Scientist: The surface our nanobody covers is one side of a helix, with the neighboring loops and strand, on an Spx/MgsR family transcriptional regulator from Eubacterium cellulosolvens.

The target sequence is: MVKVYCDSECSTCRKALNWLDENRIDYTVIDIRENHPDEWTLRRWRKKSGLPLQRFFNTSSRRYREMGLSKKLQGMSEKEMYKLLASDGMLVSRPLVVTDHSVLAGFREAEWMNGEFDYLS

The starting binder is: QVQLQESGGGLVQPGGSLRLSCAASGSTSNIGVMGWYRQVPGKERELVATIGRSGNAYFADSARGRFTISRGNAKNTVYLQMNNLKPEDTAVYYCWSRSFFPPPTETWGQGTQVTVSS

Structure prediction before any mutation:
């Protein structure tokens, strides 16, 4: 089961959905604005992804820029990062793809090409 | 909301060619992948071909090599060029699309008859 957490106003999300459709990967879409992950979920997703926690931040968002997170994250503990991400879904990276085996953060075609997807025949 | 209108179906002899067209109207900026399915009476609809907004196409085995698919510059039209038609290609051909916005939804045209006889 492939779940895509995305934002309907996000152009990167549209590119990702188009990529999944063109590659005939079946998925469901979850609106991350209405269903942003809590701290427990973020910890599980981070572990499953093998990615640095910074990858889960939406670096293109206005709030990311206004809070100066590009600098502040360097001095922030992971505990603080999880709390911050859980408190504001607008700060969470999108799209996020959650599968049975992995989590992908942001649309990076090279990473998605190596992802373990169940392709439609 | 999106509406799909097919055209270009008809009667053609074996070995002939036919070009199907589909025009989308309504909220066309939300249209993602478009394509064609076909249905023989008594059977389930089957995929023929799809094409995404980037121009990447997929073809079912029955269509590969004989059919081509293209999409207009505005991304709201799709064309299926069918060559070397065979009697087994006889079916109702449906234009199909999938939207981007959550939840993604599928839209179907009313269908156009393709008959390869006789």

Where do they meet?

Colleague: All structures and outcomes here come from a predictive model, so real binding may differ. Numbering each chain sequentially, the target's helix presents Arg14, Leu17, Asn18, Asp21 and Glu22. The binder's CDR1 touches Asp21, CDR2 meets Asn18, Glu22 and Arg24, and CDR3 stretches from the helix to Ser8 and Val29.

Scientist: Each design edits the best binder so far, the parent. Take Tyr58Gln in CDR2 and Phe100Trp in CDR3. The tyrosine rests against the target's Arg24, and the phenylalanine against Arg14, Leu17 and Asn18.

Colleague: Predicted binding is improved, making this the parent. Trp100 keeps those contacts and hydrogen-bonds to the target's Asp21, which a phenylalanine side chain cannot do. Gln58 stays against Arg24 and bonds to the Glu22 backbone. Either edit could contribute.

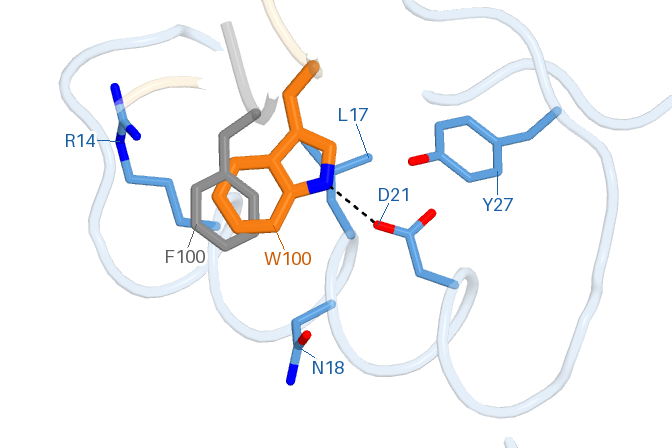
Phe100Trp near the target's Arg14, Leu17, Asn18 and Asp21, with the old side chain gray, the new one orange and target residues blue. The close-ups each come from a single predicted structure, whose polar contacts are dashed; only those that persist from model to model count as bonds in the text.

Scientist: What about Gln58Tyr with Pro103Ala and Pro104Arg in CDR3? Gln58 contacts the target's Glu22 and Arg24, Pro103 grazes Val29, and Pro104 leans on it.

Colleague: That scores far above the parent and replaces it. Arg104 forms a salt bridge with the target's Asp26, which the binder's Arg98 gives up, and both lies against Tyr27 and bonds to its backbone. Tyr58 returns to Arg24, while Ala103 has no lasting contact. Arginine's reach and charge plausibly suit this acidic loop, though the gain belongs to the whole set.

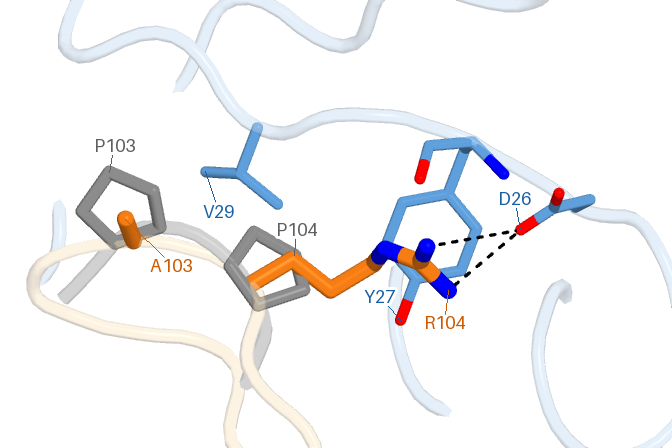
Pro104Arg and Pro103Ala beside the target's Asp26, Tyr27 and Val29.

Scientist: Consider Val33Asn, Trp100Asn and Phe101Lys. Val33, in CDR1, touches the target's Asp21, Trp100 covers the helix, and Phe101 now nestles among Cys6, Asp7, Ser8, Arg14, Leu17 and Val29.

Colleague: The calculation strongly disfavors them and finds no reliable binding position. Losing both aromatic rings probably removes much of the interface's nonpolar core.

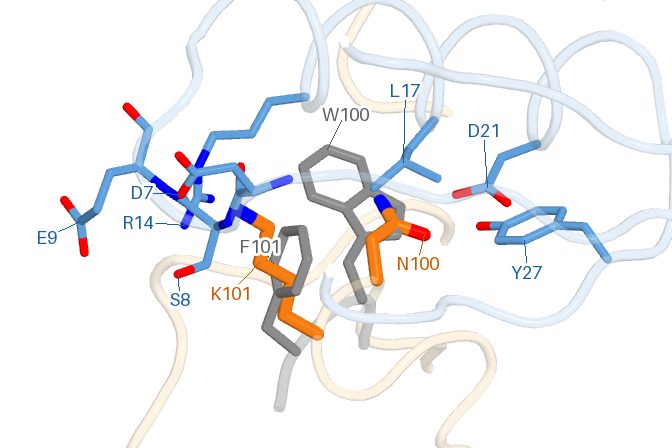
Trp100Asn and Phe101Lys overlaid on the parent's pose, near the target's Ser8, Arg14, Leu17 and Asp21.

Scientist: And Ser54Val with Phe101Trp? Ser54, in CDR2, hydrogen-bonds to the target's Asn18 and, through its backbone, Glu22. Phe101 sits by Leu17 and Val29.

Colleague: Predicted binding is greatly reduced, and the placement becomes uncertain. Valine lacks serine's hydroxyl, and tryptophan may be too big for the phenylalanine's niche. Either could be responsible.

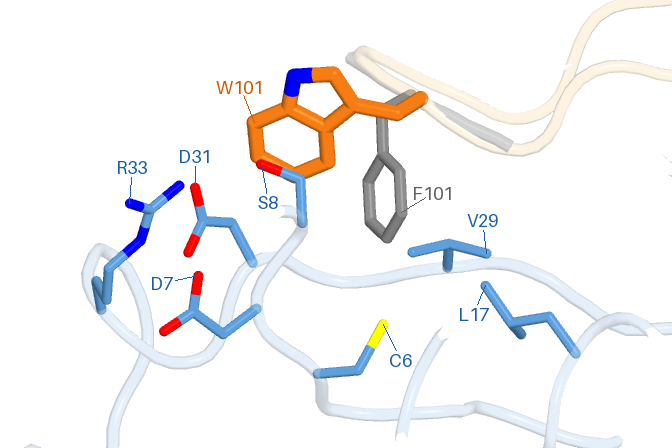
Phe101Trp among the target's Cys6, Ser8, Leu17 and Val29.

Scientist: Suppose we combine Asn30Arg, Trp100Val and Phe101Arg. Asn30, in CDR1, hydrogen-bonds to the target's Arg14, which both rings also touch.

Colleague: This scores far below the parent, with no dependable pose. The rings are gone again, and the new arginines may be repelled by the target's Arg14.

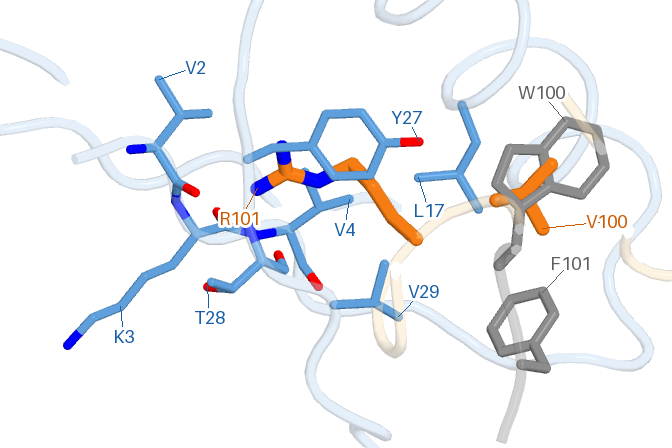
Phe101Arg and Trp100Val overlaid on the parent's pose, near the target's Leu17, Tyr27 and Val29.

Scientist: How does Asn30Ala with Trp100Glu fare? The old residues hydrogen-bond to the target's Arg14 and Asp21, respectively.

Colleague: It is computed to be very unfavorable, and no convincing complex emerges. Alanine cannot make asparagine's side-chain bond, and glutamate would bring negative charge close to Asp21.

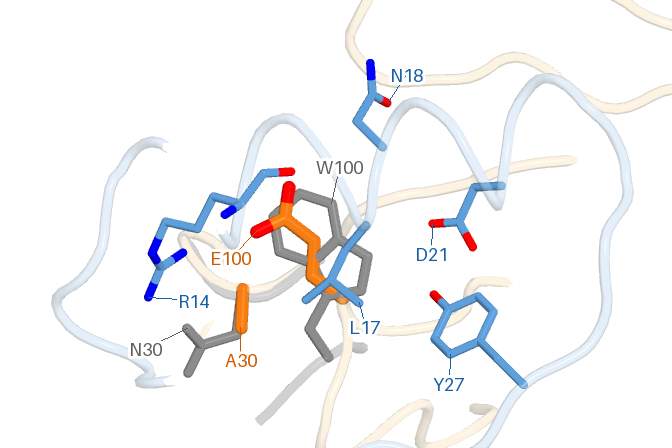
Trp100Glu and Asn30Ala overlaid on the parent's pose, near the target's Arg14, Leu17 and Asp21.

Scientist: Pair Trp100Glu with Tyr58Pro instead, replacing the rings against the target's helix and Arg24.

Colleague: Predicted binding drops sharply. The binder shifts, leaving Glu100 against only the target's Asn18 and Pro58 against Asn23 and Arg24. CDR1 loses its bonds to Arg14. Glutamate seems a poor substitute for a broad ring, although proline may also distort CDR2.

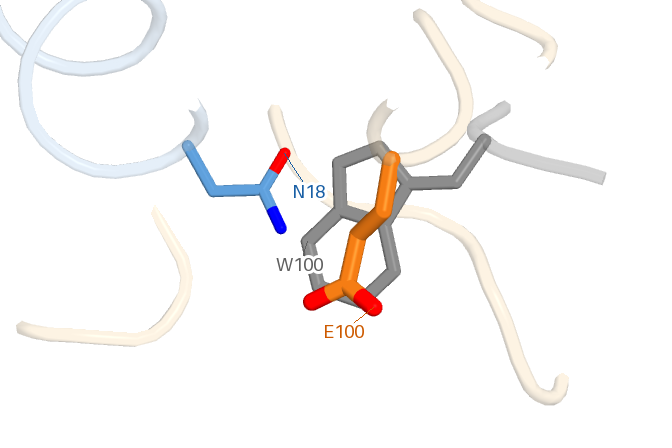
Trp100Glu by the target's Asn18, with the parent overlaid on the new pose.

Scientist: What does Tyr58Ile do alone, where tyrosine lies against the target's Arg24?

Colleague: It scores below the parent. Ile58 still touches Arg24, and the binder's Arg104 gains a salt bridge to Asp21. A flat aromatic ring probably supports arginine better than a branched chain does.

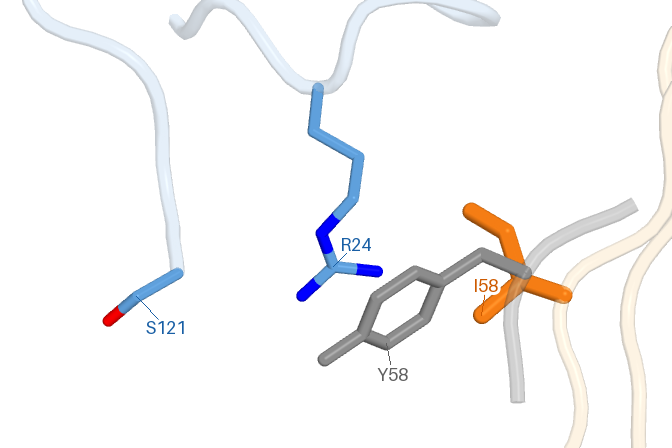
Tyr58Ile beside the target's Arg24 and Ser121.

Scientist: And Trp100Gln alone? Tryptophan spans the target's Arg14, Leu17 and Asn18 while bonding to Asp21.

Colleague: That is heavily disfavored by the calculation. Gln100 touches Leu17 and hydrogen-bonds to Asn18 and Asp21, but misses Arg14, and the binder's Arg53 and Ser54 lose their bonds to Asn18. Bonding to Asp21 is evidently insufficient, so the ring's broad surface likely matters.

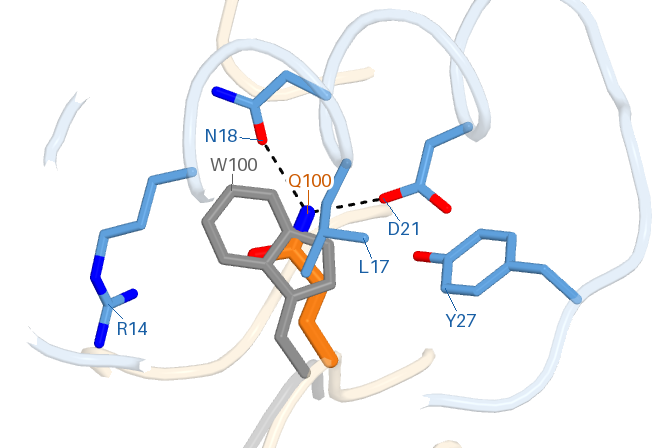
Trp100Gln near the target's Arg14, Leu17, Asn18 and Asp21.

Scientist: Take Trp100Arg with Arg104Pro. Trp100 lies along the target's helix, and Arg104 holds Asp26 and Tyr27.

Colleague: Predicted binding is reduced. Arg100 touches the target's Leu17, bonds to Asn18 and forms a salt bridge with Asp21. Pro104 meets only Thr28, and CDR1 lets go of Arg14. The binder's Arg98 takes over Asp26, so new charge pairs may partly offset the losses.

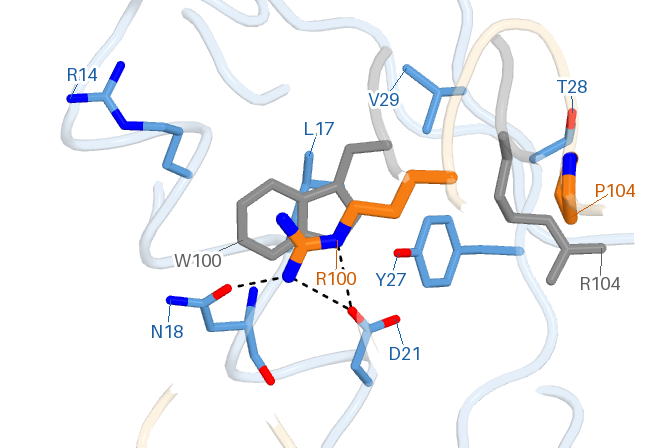
Trp100Arg and Arg104Pro near the target's Leu17, Asn18, Asp21 and Thr28.

Scientist: What about Val33Ile, where valine touches the target's Asp21?

Colleague: The calculation favors it, and it becomes the parent. Ile33 touches the same residue, so the contacts offer no clear explanation. Its extra carbon may fill the space more snugly.

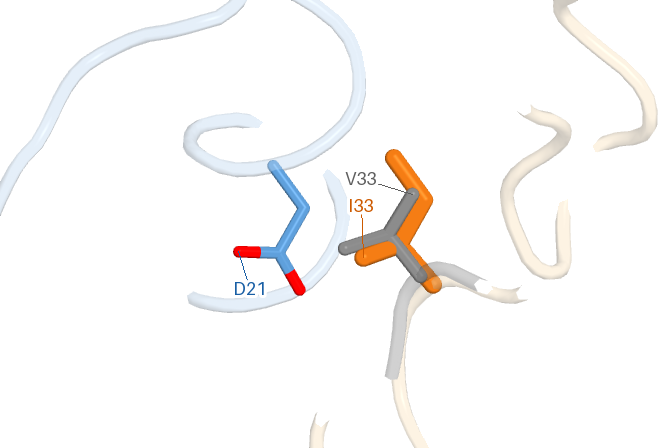
Val33Ile beside the target's Asp21.

Scientist: Now Gly52Ala with Tyr58Gln, both in CDR2. Gly52 just brushes the target's Asn18 and Glu22, and Tyr58 rests on Arg24.

Colleague: The pair scores far below the parent. Gln58 hydrogen-bonds to Arg24 and Ala52 lightly touches the helix, but the binder's Arg53 loses its backbone bonds to Asn18 and Glu22, as Ser54 does to Glu22. The added methyl may disturb the loop's close approach.

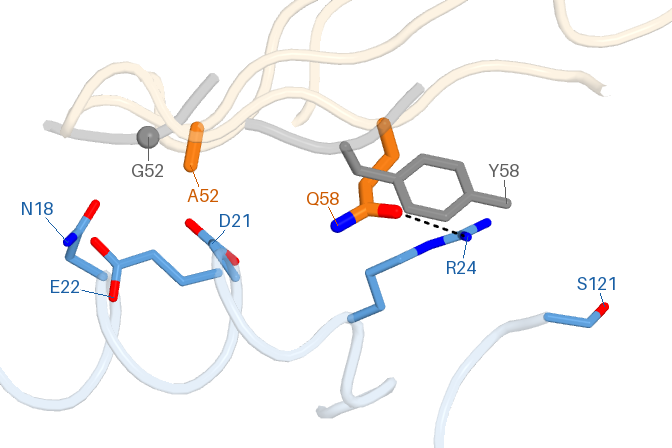
Tyr58Gln and Gly52Ala near the target's Asn18, Asp21, Glu22 and Arg24.

Scientist: How about Arg53Pro with Tyr58Trp? Arg53's backbone bonds to the target's Asn18 and Glu22, and Tyr58 contacts Arg24.

Colleague: They are computed to be highly unfavorable, leaving no trustworthy pose. Proline has no backbone amide hydrogen to donate and restricts the loop's shape, which could explain it. Tryptophan's own effect can't be separated.

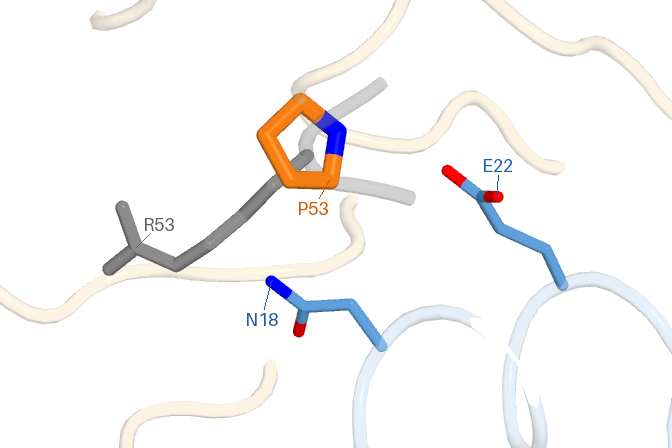
Arg53Pro beside the target's Asn18 and Glu22.

Scientist: Consider Tyr58Gln with Arg104Pro, changing the partners of the target's Arg24 and of its Asp26 and Tyr27.

Colleague: Predicted binding is much reduced. Gln58 bonds to Arg24 and the Glu22 backbone, while Pro104 lies along Tyr27, Thr28 and Val29. Those contacts apparently cannot replace the tyrosine ring and arginine's salt bridge and backbone bond.

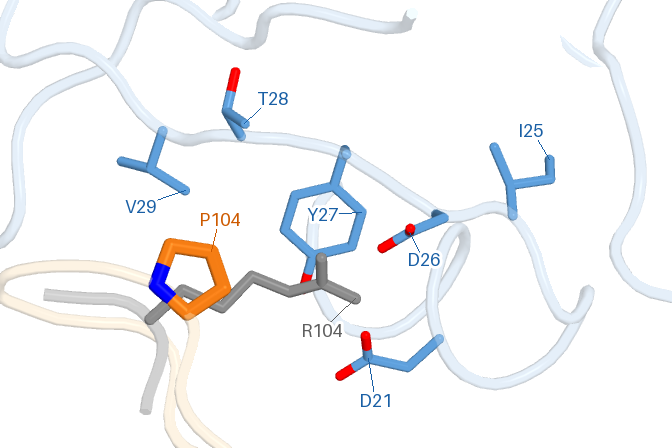
Arg104Pro near the target's Asp26, Tyr27, Thr28 and Val29.

Scientist: And Gly52Ala, Tyr58Gln and Ala103Pro together? Gly52 skims the target's helix, Tyr58 meets Arg24, and Ala103 has no consistent partner.

Colleague: The calculation strongly disfavors this design. The binder moves, with Ala52 pressing against the target's Asp21 and Glu22, Gln58 still at Arg24, and Pro103 free. CDR1's bonds to Arg14 disappear, as does the binder's Arg53 bond to Asn18. Crowding at position 52 may contribute.

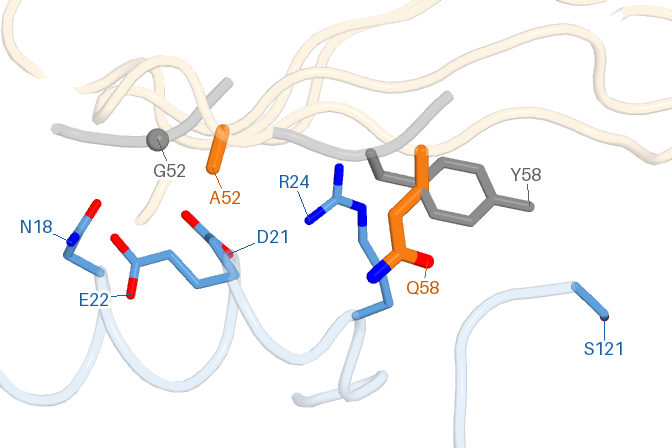
Tyr58Gln and Gly52Ala near the target's Asp21, Glu22 and Arg24.

Scientist: What happens with Ile33Val, Ser54Ala and Trp100Leu? Ile33 touches the target's Asp21, Ser54 bonds to Asn18 and Glu22, and Trp100 spans Arg14 to Asp21.

Colleague: It scores far below the parent. Val33 touches Asp21 and Glu22, and Ala54 keeps only the backbone bond to Glu22. Leu100 retains Leu17 and Asn18 but loses Arg14 and the Asp21 bond. Smaller nonpolar side chains seem inadequate for this partly polar surface.

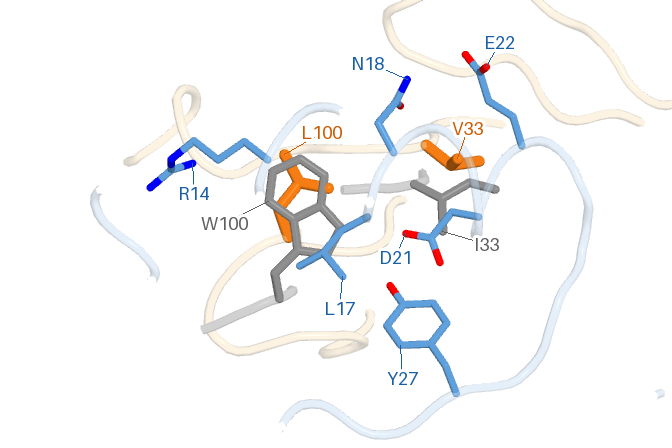
Trp100Leu and Ile33Val near the target's Leu17, Asn18, Asp21 and Glu22.

Scientist: Take Tyr58Gln with just Ala103Pro. Tyrosine lies against the target's Arg24, and alanine makes no regular contact.

Colleague: That is computed to be very unfavorable. Gln58 remains by Arg24 and Pro103 has no steady partner, but the binder's Asn30 loses its bond to Arg14. Proline might act indirectly by constraining CDR3.

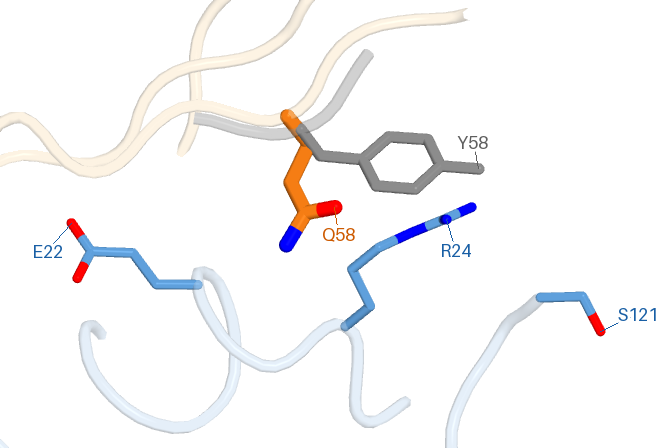
Tyr58Gln near the target's Glu22, Arg24 and Ser121.

Scientist: And Tyr58Gln by itself, replacing the ring against the target's Arg24?

Colleague: Predicted binding is reduced. Gln58 still touches Arg24, presumably less effectively than a ring. The drop is smaller than with Gly52Ala, Ala103Pro or Arg104Pro added, suggesting that each carries its own cost alongside Gln58. It also hints that Phe100Trp drove the first design's gain.

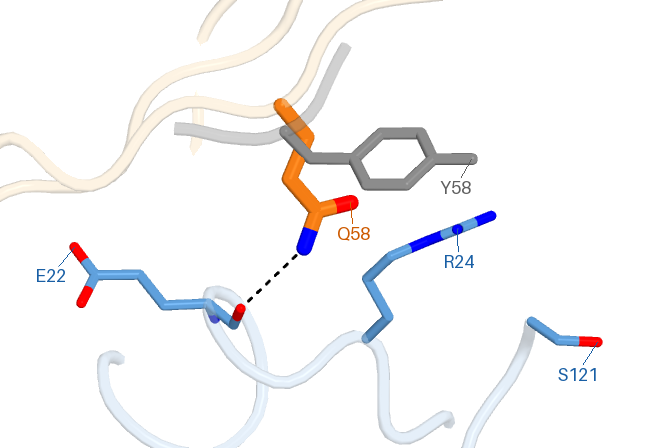
Tyr58Gln alone, beside the target's Glu22, Arg24 and Ser121.

Scientist: Which design comes out best overall?

Colleague: The one carrying Val33Ile, Phe100Trp, Pro103Ala and Pro104Arg. It scores far above the start, and its interface is confidently predicted.

Its sequence is: QVQLQESGGGLVQPGGSLRLSCAASGSTSNIGIMGWYRQVPGKERELVATIGRSGNAYFADSARGRFTISRGNAKNTVYLQMNNLKPEDTAVYYCWSRSWFPARTETWGQGTQVTVSS

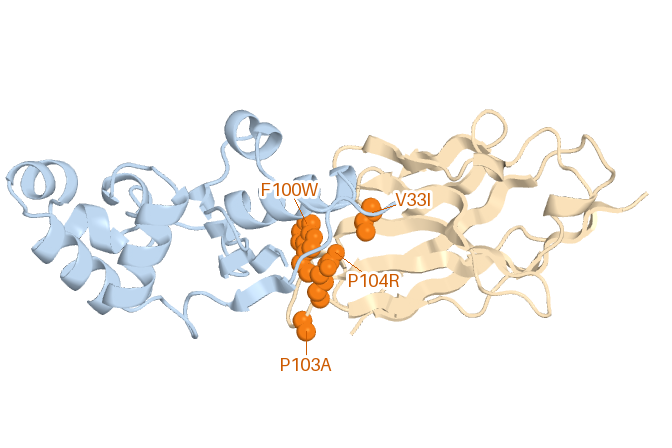
The final complex, with the target pale blue, the binder pale orange and side chains that differ from the start as orange spheres.

Scientist: So what does this target want from a binder?

Colleague: The predictions favor an aromatic pair in CDR3. Tryptophan at 100 covers the target's Arg14, Leu17 and Asn18 while bonding to Asp21. Phenylalanine at 101 sits between the helix and Cys6, Ser8 and Val29, though it is only ever replaced alongside other edits. Arginine at 104 reaches the target's Asp26 and Tyr27, tyrosine at 58 supports Arg24, and isoleucine at 33 fits against Asp21.

They also favor keeping the surrounding hydrogen bonds, from the binder's Ser29 and Asn30 to the target's Arg14, and from its Arg53, Ser54 and Asn56 to the Asn18 and Glu22 patch. Glycine at 52 appears to leave the room that CDR2 needs. The designs they disfavor have smaller or charged residues at 100, lose the ring at 58 or 101, enlarge 52, or put proline at 53, 103 or 104.